Changing a minibinder against nucleoside triphosphate pyrophosphatase

A proline on a helix of the target, nucleoside triphosphate pyrophosphatase, offers its nonpolar ring to two helices of a 71-residue minibinder. Every structure here is predicted and every binding outcome is inferred from those predictions, with nothing measured.

Target sequence: MIPVVLASQSPSRRQILRAGGIDPVIIVSEVDERAIEDEFSGSVGDLTTALSEAKARAVIDRIIGSAPPALEDADTVVVIAGDSLLEFDGRAIGKPGTADRTREVWSAIAGQWTTLHSGHTVAVLIRTPQANGTAGRAGADDRRDSTDRADRTDPKAFELSALRSQRSATSVLIGSPGPEELEAYIATEEPFHVAGALTIDGFGGAFVDRLDGDHLTVLGLSLPVVRELVTDMGLFWPDLWTLQR

Starting binder: GPFLDYLIEEFVELYASIRKNFGKTEEPTEEEMYEAFRRFLREFLPYASEEEIREIFRKHLERMRELLAQQ

The predicted pose of the binder on its target:
């Protein structure tokens, strides 16, 4: 089985992977997402791939620098990152964060088609299996200075073998709740933490009239896209199934 | 409210998983828990001040420790 690292704190992305048979190892590293957004000049969809790639690369650097114990028995690791933004009128709509911003978002998108973009980055890390016992190294290392302890304390490091990114998009027809329904939804606080101020798998699900595209893109990680990337990099998708049924 | 209760439970499950992945077996210090909690909660409350997040943390610390012990 190949361990899967999820480079995200998202409960939704973790749940998507687990429902798909994958128990991910969660490893996160801080990324200045605002700086990336501020400098970005491409489409909303391309922004989601850029953000997902930044998250993946930060975690890859962390694993290469010091692989956590959860990965100590692995020679191949898959890293998955995602990011999602709602697009309306050519503009990205992030998490509102407040009741007032939530009302602003809803005043614009109620009754409208919007697009949920998800960016996906998948990377494969590999390392040479560590030789057991006294198998020697060729070359200059055979004349070791006994005071050089780096070789004795440095386990084999992972290296980046491949990294690919791909976006997906699903169109979402937003409903038109009445003003009292919207205030009741705001009172749950659910819309504050989701891009576009609603989610299909919570209280807000009743306010989504239609989807055109896959629902996992809307939830934040399209497993068909992730599978395609994994397969295109030469891995067998069922080797990632670490949960038993 | 109920959204905050949900976030507290999700944080504890996530935090326990991360600690296991890094081989942590000792009870975390309050400061260690706070730093992880702040990072998690910022994802959902991007406009909350540091003072607001610390107050939420302090208010729920005992519950979080109880939930963590059940992991």

Each variant is made from the reference, the best design so far, and compared with it. The starting binder is the first reference.

E10Q/L45M is favored by the calculation, and both changes are kept. On the binder's first helix, Q10 rests against target P11 as the glutamate did, but without a charge beside the ring. In a binder loop, M45 reaches target H193 where leucine had no stable partner, and nearby Y47 picks up target R34. Methionine's flexible reach may help, though neither change is isolated.

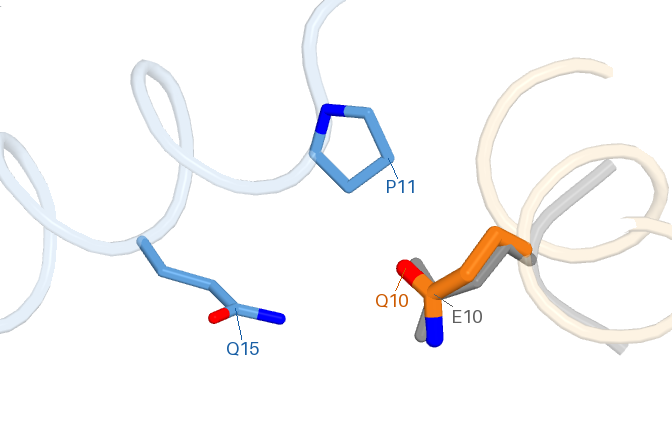
E10Q near target P11 and Q15, with the old side chain gray, the new one orange and target residues blue. Only one of the repeated predictions is pictured each time, with dashes for its possible hydrogen bonds; the text counts only contacts that most of the models share.

F22I underperforms in silico and is dropped. The phenylalanine on the first helix lies against target I27, R62 and P68, whereas isoleucine only grazes target P69. A side chain branched close to the backbone may fit this spot poorly, though the lost contacts need not be the whole cause.

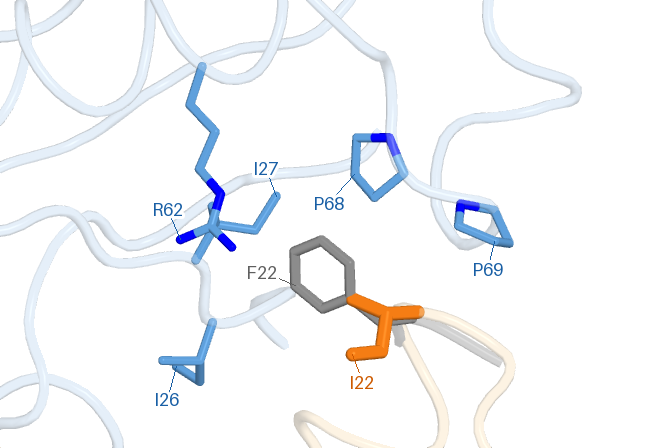
F22I with target I26, I27, R62, P68 and P69.

With F3I/S17A/R38K/M45L, the design is disfavored, so the reference stands. Binder I3 still meets target E190 and H193 and adds E189, while position 17 stays marginal. On the second helix, K38 loses the arginine's salt bridge to target E30. Leucine at 45 gives up target H193, and the neighboring loop residues let go of target K95 and R34. Any of these losses could contribute.

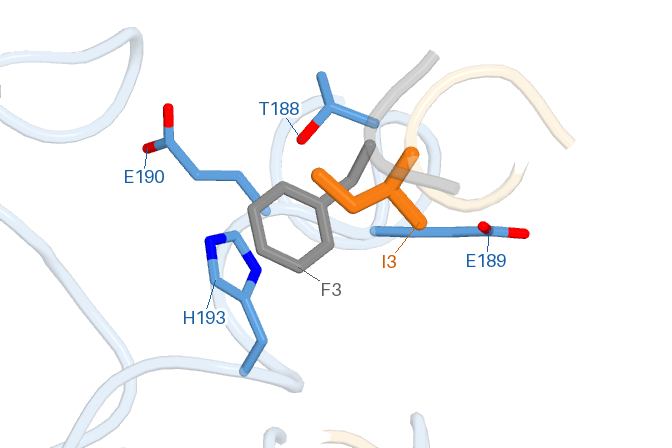
F3I beside target T188, E189, E190 and H193.

N21H/E52K comes out about level with the reference and is not adopted. On the first helix, histidine keeps the asparagine's contacts with target V25 and A70, including a hydrogen bond to A70 that uses only backbone atoms. Position 52, on the third helix, has no lasting target contact with either charge.

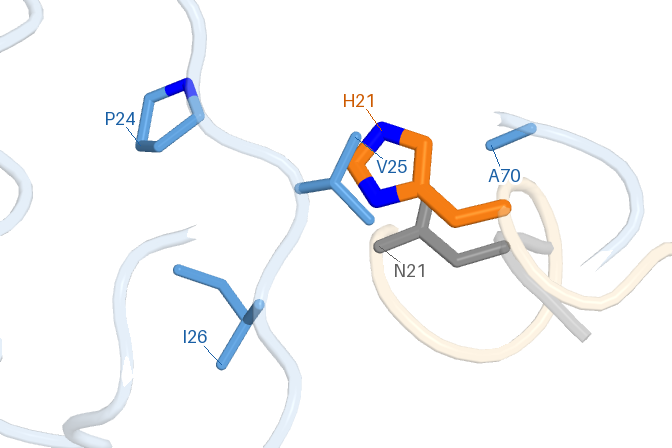
N21H with target P24, V25, I26 and A70.

L14I outperforms the reference in silico and replaces it. Leucine on the first helix touches target Q9 and I26; isoleucine keeps I26 and trades Q9 for P11 and R14. Binder E13 also settles against target R14. Since the two side chains are equal in size and both nonpolar, the gain probably comes from shape.

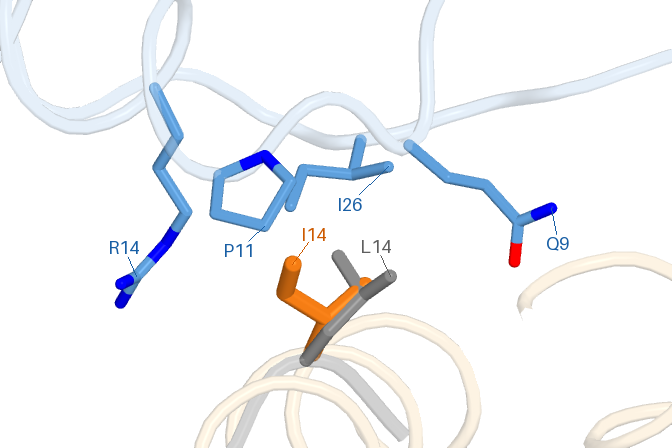
L14I among target Q9, P11, R14 and I26.

E43R is disfavored by the calculation and set aside. This second-helix position keeps its backbone hydrogen bond to target K95, and arginine adds contact with target Q9 and S10. It also brings positive charge close to target R13 and K55, so repulsion is a likely cost. Elsewhere, binder E13, F22 and Y47 lose packing against target R14, I27 and R34, respectively.

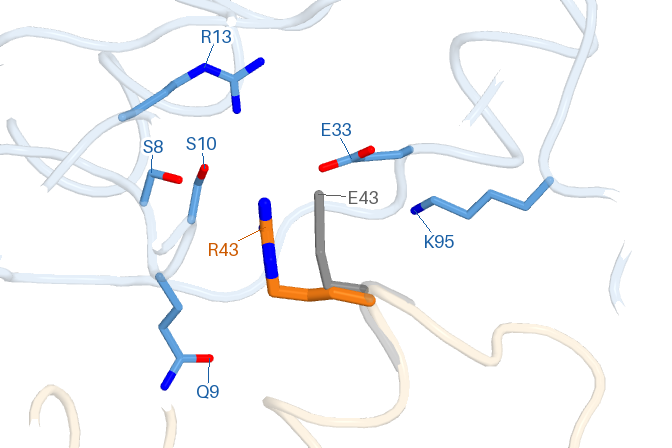
E43R with target S8, Q9, S10, R13, E33 and K95.

The variant P2Y/N21W underperforms by a wide margin and is discarded. Near the start of the first helix, tyrosine meets target F203 as proline did. W21 holds on to target V25 and A70, but hydrogen bonds to the target backbone at P24 instead of I26. Tryptophan's bulk or the removal of proline may be responsible; the contacts alone do not explain so large a drop.

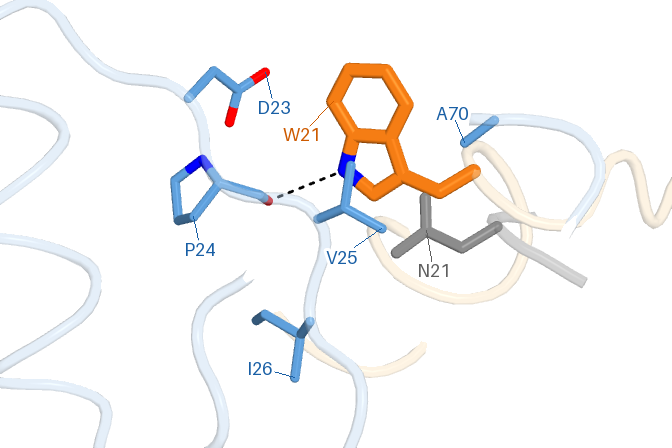
N21W beside target D23, P24, V25, I26 and A70.

For N21H/F22Q, the calculation shows little difference, and the reference stays. H21 retains target V25 and A70 but lacks the hydrogen bond to the I26 backbone. Q22 leaves target I27, R62 and P68 and just brushes P69. Isoleucine lost the same packing and fared worse, a difference the contacts do not explain. Perhaps a polar, helix-friendly glutamine tolerates exposure better.

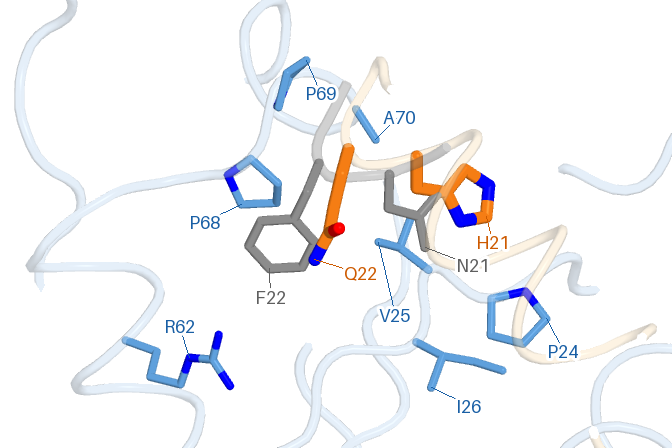
N21H/F22Q with target P24, V25, I26, R62, P68, P69 and A70.

Y6F/E13K/E43Q/F44Q is strongly disfavored and is not kept. The variant cannot be placed reliably on the target, so its contacts are unknown. In the reference, binder Y6 is peripheral, E13 forms a salt bridge with target R14, E43 makes a backbone hydrogen bond to target K95, and F44 covers target P11 and H193. Reversing the charge beside R14 and removing a ring from P11 are plausible causes, neither tested alone.

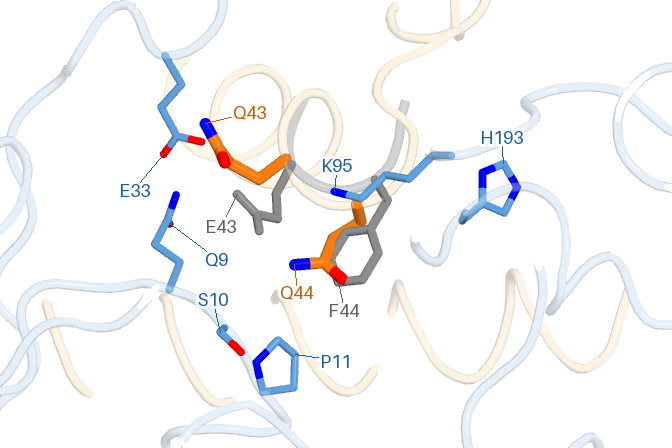
E43Q/F44Q, laid onto the earlier design's pose, with target Q9, S10, P11, E33, K95 and H193.

I14M/R39K/M45Y/Y47H underperforms badly in silico, leaving the reference in place. M14 keeps target P11 and I26 but exchanges R14 for Q9, and H47 loses target R34. Y45 still meets target H193, and K39 on the second helix gains a salt bridge to target E30. The lost packing may matter more than the new charge pair, but the four effects cannot be separated.

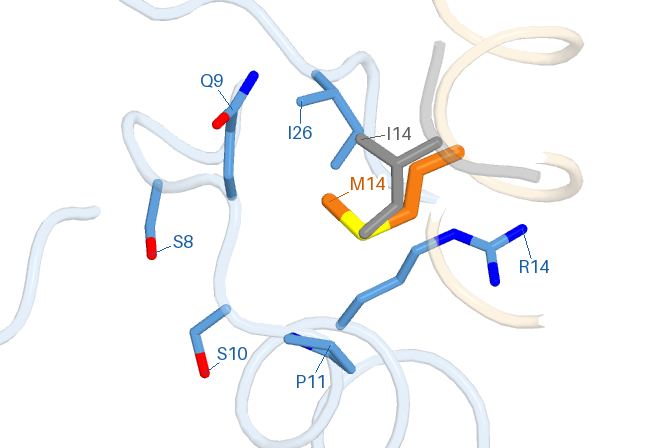
I14M among target S8, Q9, S10, P11, R14 and I26.

R38N/R39H leaves the computed outcome essentially unchanged and is not carried forward. Binder R38 has no stable target partner in this reference, and neither does asparagine. H39 replaces glancing contacts with target Q9 and E30 by a hydrogen bond to Q9 and packing against V28. Neither arginine seems essential here.

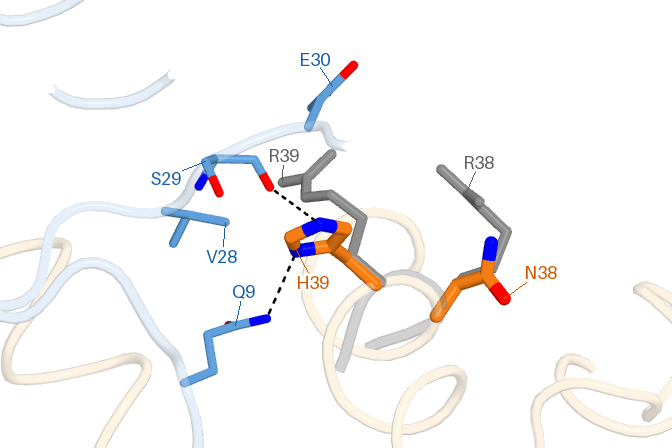
R38N/R39H near target Q9, V28, S29 and E30.

I18L is disfavored by the calculation, so isoleucine stays. Both side chains reach from the first helix to target I26, but with leucine, binder F22 loses target I27 and binder Y47 loses target R34. The altered branching may shift how the whole binder sits.

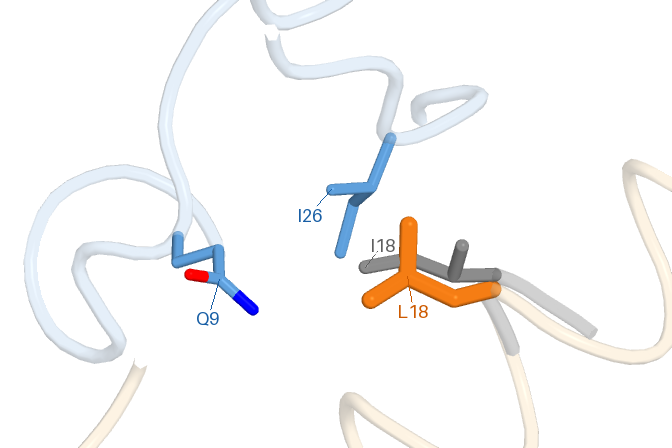
I18L with target Q9 and I26.

Y6K/S17D/E43D/Y47D outperforms in silico, and all four changes enter the reference. Where serine only skimmed target I26, D17 forms a salt bridge with target R14, joining binder E13 one helical turn away. D43 preserves the negative charge and the backbone hydrogen bond to target K95. K6 and D47 have no stable partners, so the contact with target R34 goes, while binder I14 and R39 engage target Q9. The second acid at R14 is an attractive explanation, though it is not isolated.

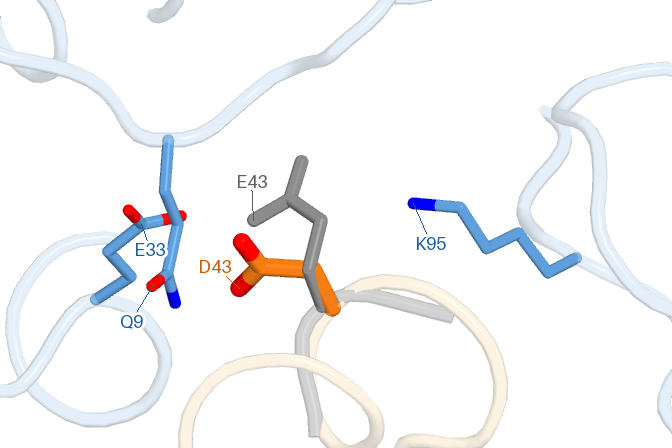
E43D near target Q9, E33 and K95.

With D17W/N21L, the design is heavily disfavored and is dropped. No dependable placement on the target emerges. The changes remove an acid paired with target R14 and an amide bonded to the backbone of target I26. Hydrophobic replacements probably suit these polar partners poorly, but their separate effects are unknown.

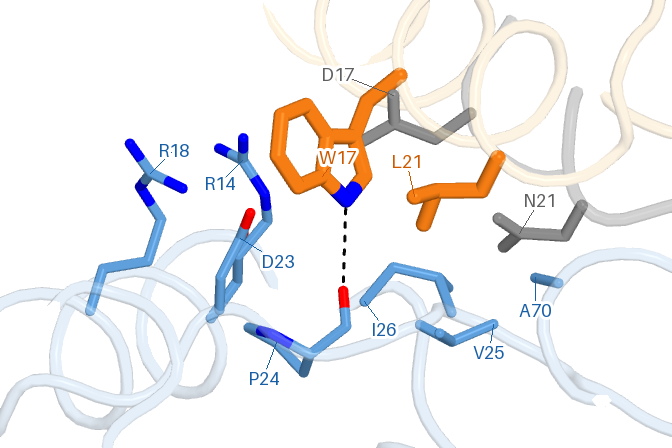
D17W/N21L with target R14, R18, D23, P24, V25, I26 and A70.

F3L/Q10M/D17E/F22Q greatly underperforms the reference and is not kept. L3 retains target H193 while moving from E190 to E189, and M10 stays on target P11. E17 has aspartate's charge but is one carbon longer, and it only grazes target R14 and I26, with no salt bridge. Q22 makes faint contact with target R62 and P69. Because F22Q was tolerated alongside N21H, the lost bridge is a likelier cause, though any of the changes could contribute.

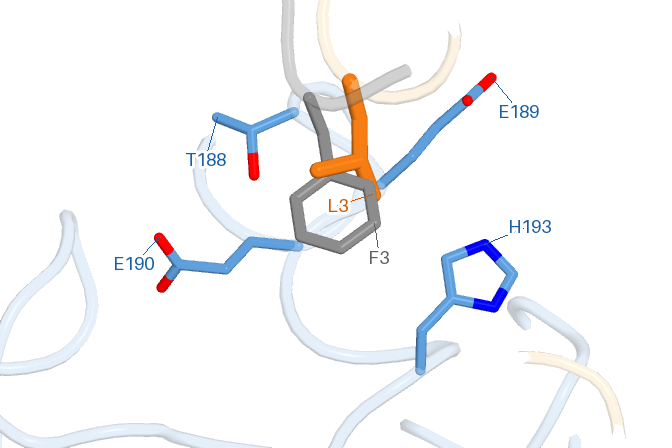
F3L beside target T188, E189, E190 and H193.

The best design overall carries Y6K/E10Q/L14I/S17D/E43D/L45M/Y47D. It far outperforms the starting binder in silico, and its interface is predicted with confidence.

Final binder: GPFLDKLIEQFVEIYADIRKNFGKTEEPTEEEMYEAFRRFLRDFMPDASEEEIREIFRKHLERMRELLAQQ

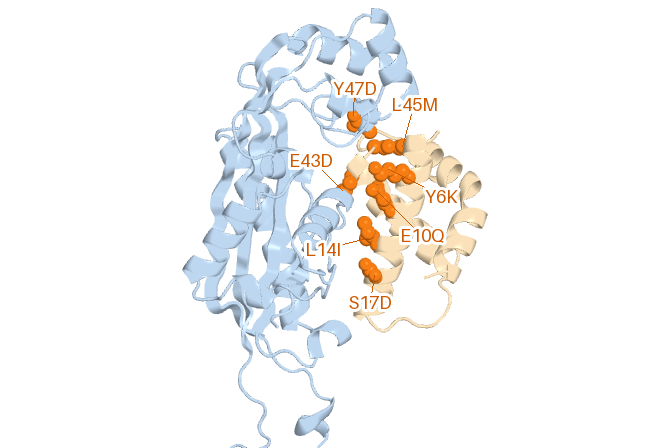
The final complex, with the target pale blue, the binder pale orange and side chains that differ from the start as orange spheres.

The predictions favor a first helix that combines nonpolar packing with well-placed acids. Isoleucine is preferred to leucine at binder positions 14 and 18, the former against target Q9, P11, R14 and I26, the latter against I26. Binder E13 and D17 both pair with target R14, although the support for these acids comes from combined changes. Binder F3 lies on target E190 and H193, and binder Q10 on target P11. Position 21 accepts asparagine or histidine beside target V25 and A70. Phenylalanine at 22 spans target I27, R62 and P68, with glutamine tolerated in one setting.

From the second helix and the following loop, the favored design sets F40 and F44 against target P11, M45 against target H193, and an acid at 43 near positive target residues. The predictions argue against arginine at 43 and isoleucine at 22 and, less directly, against lysine at 13, glutamine at 44, a longer acid at 17, and bulky hydrophobic side chains at 17 or 21.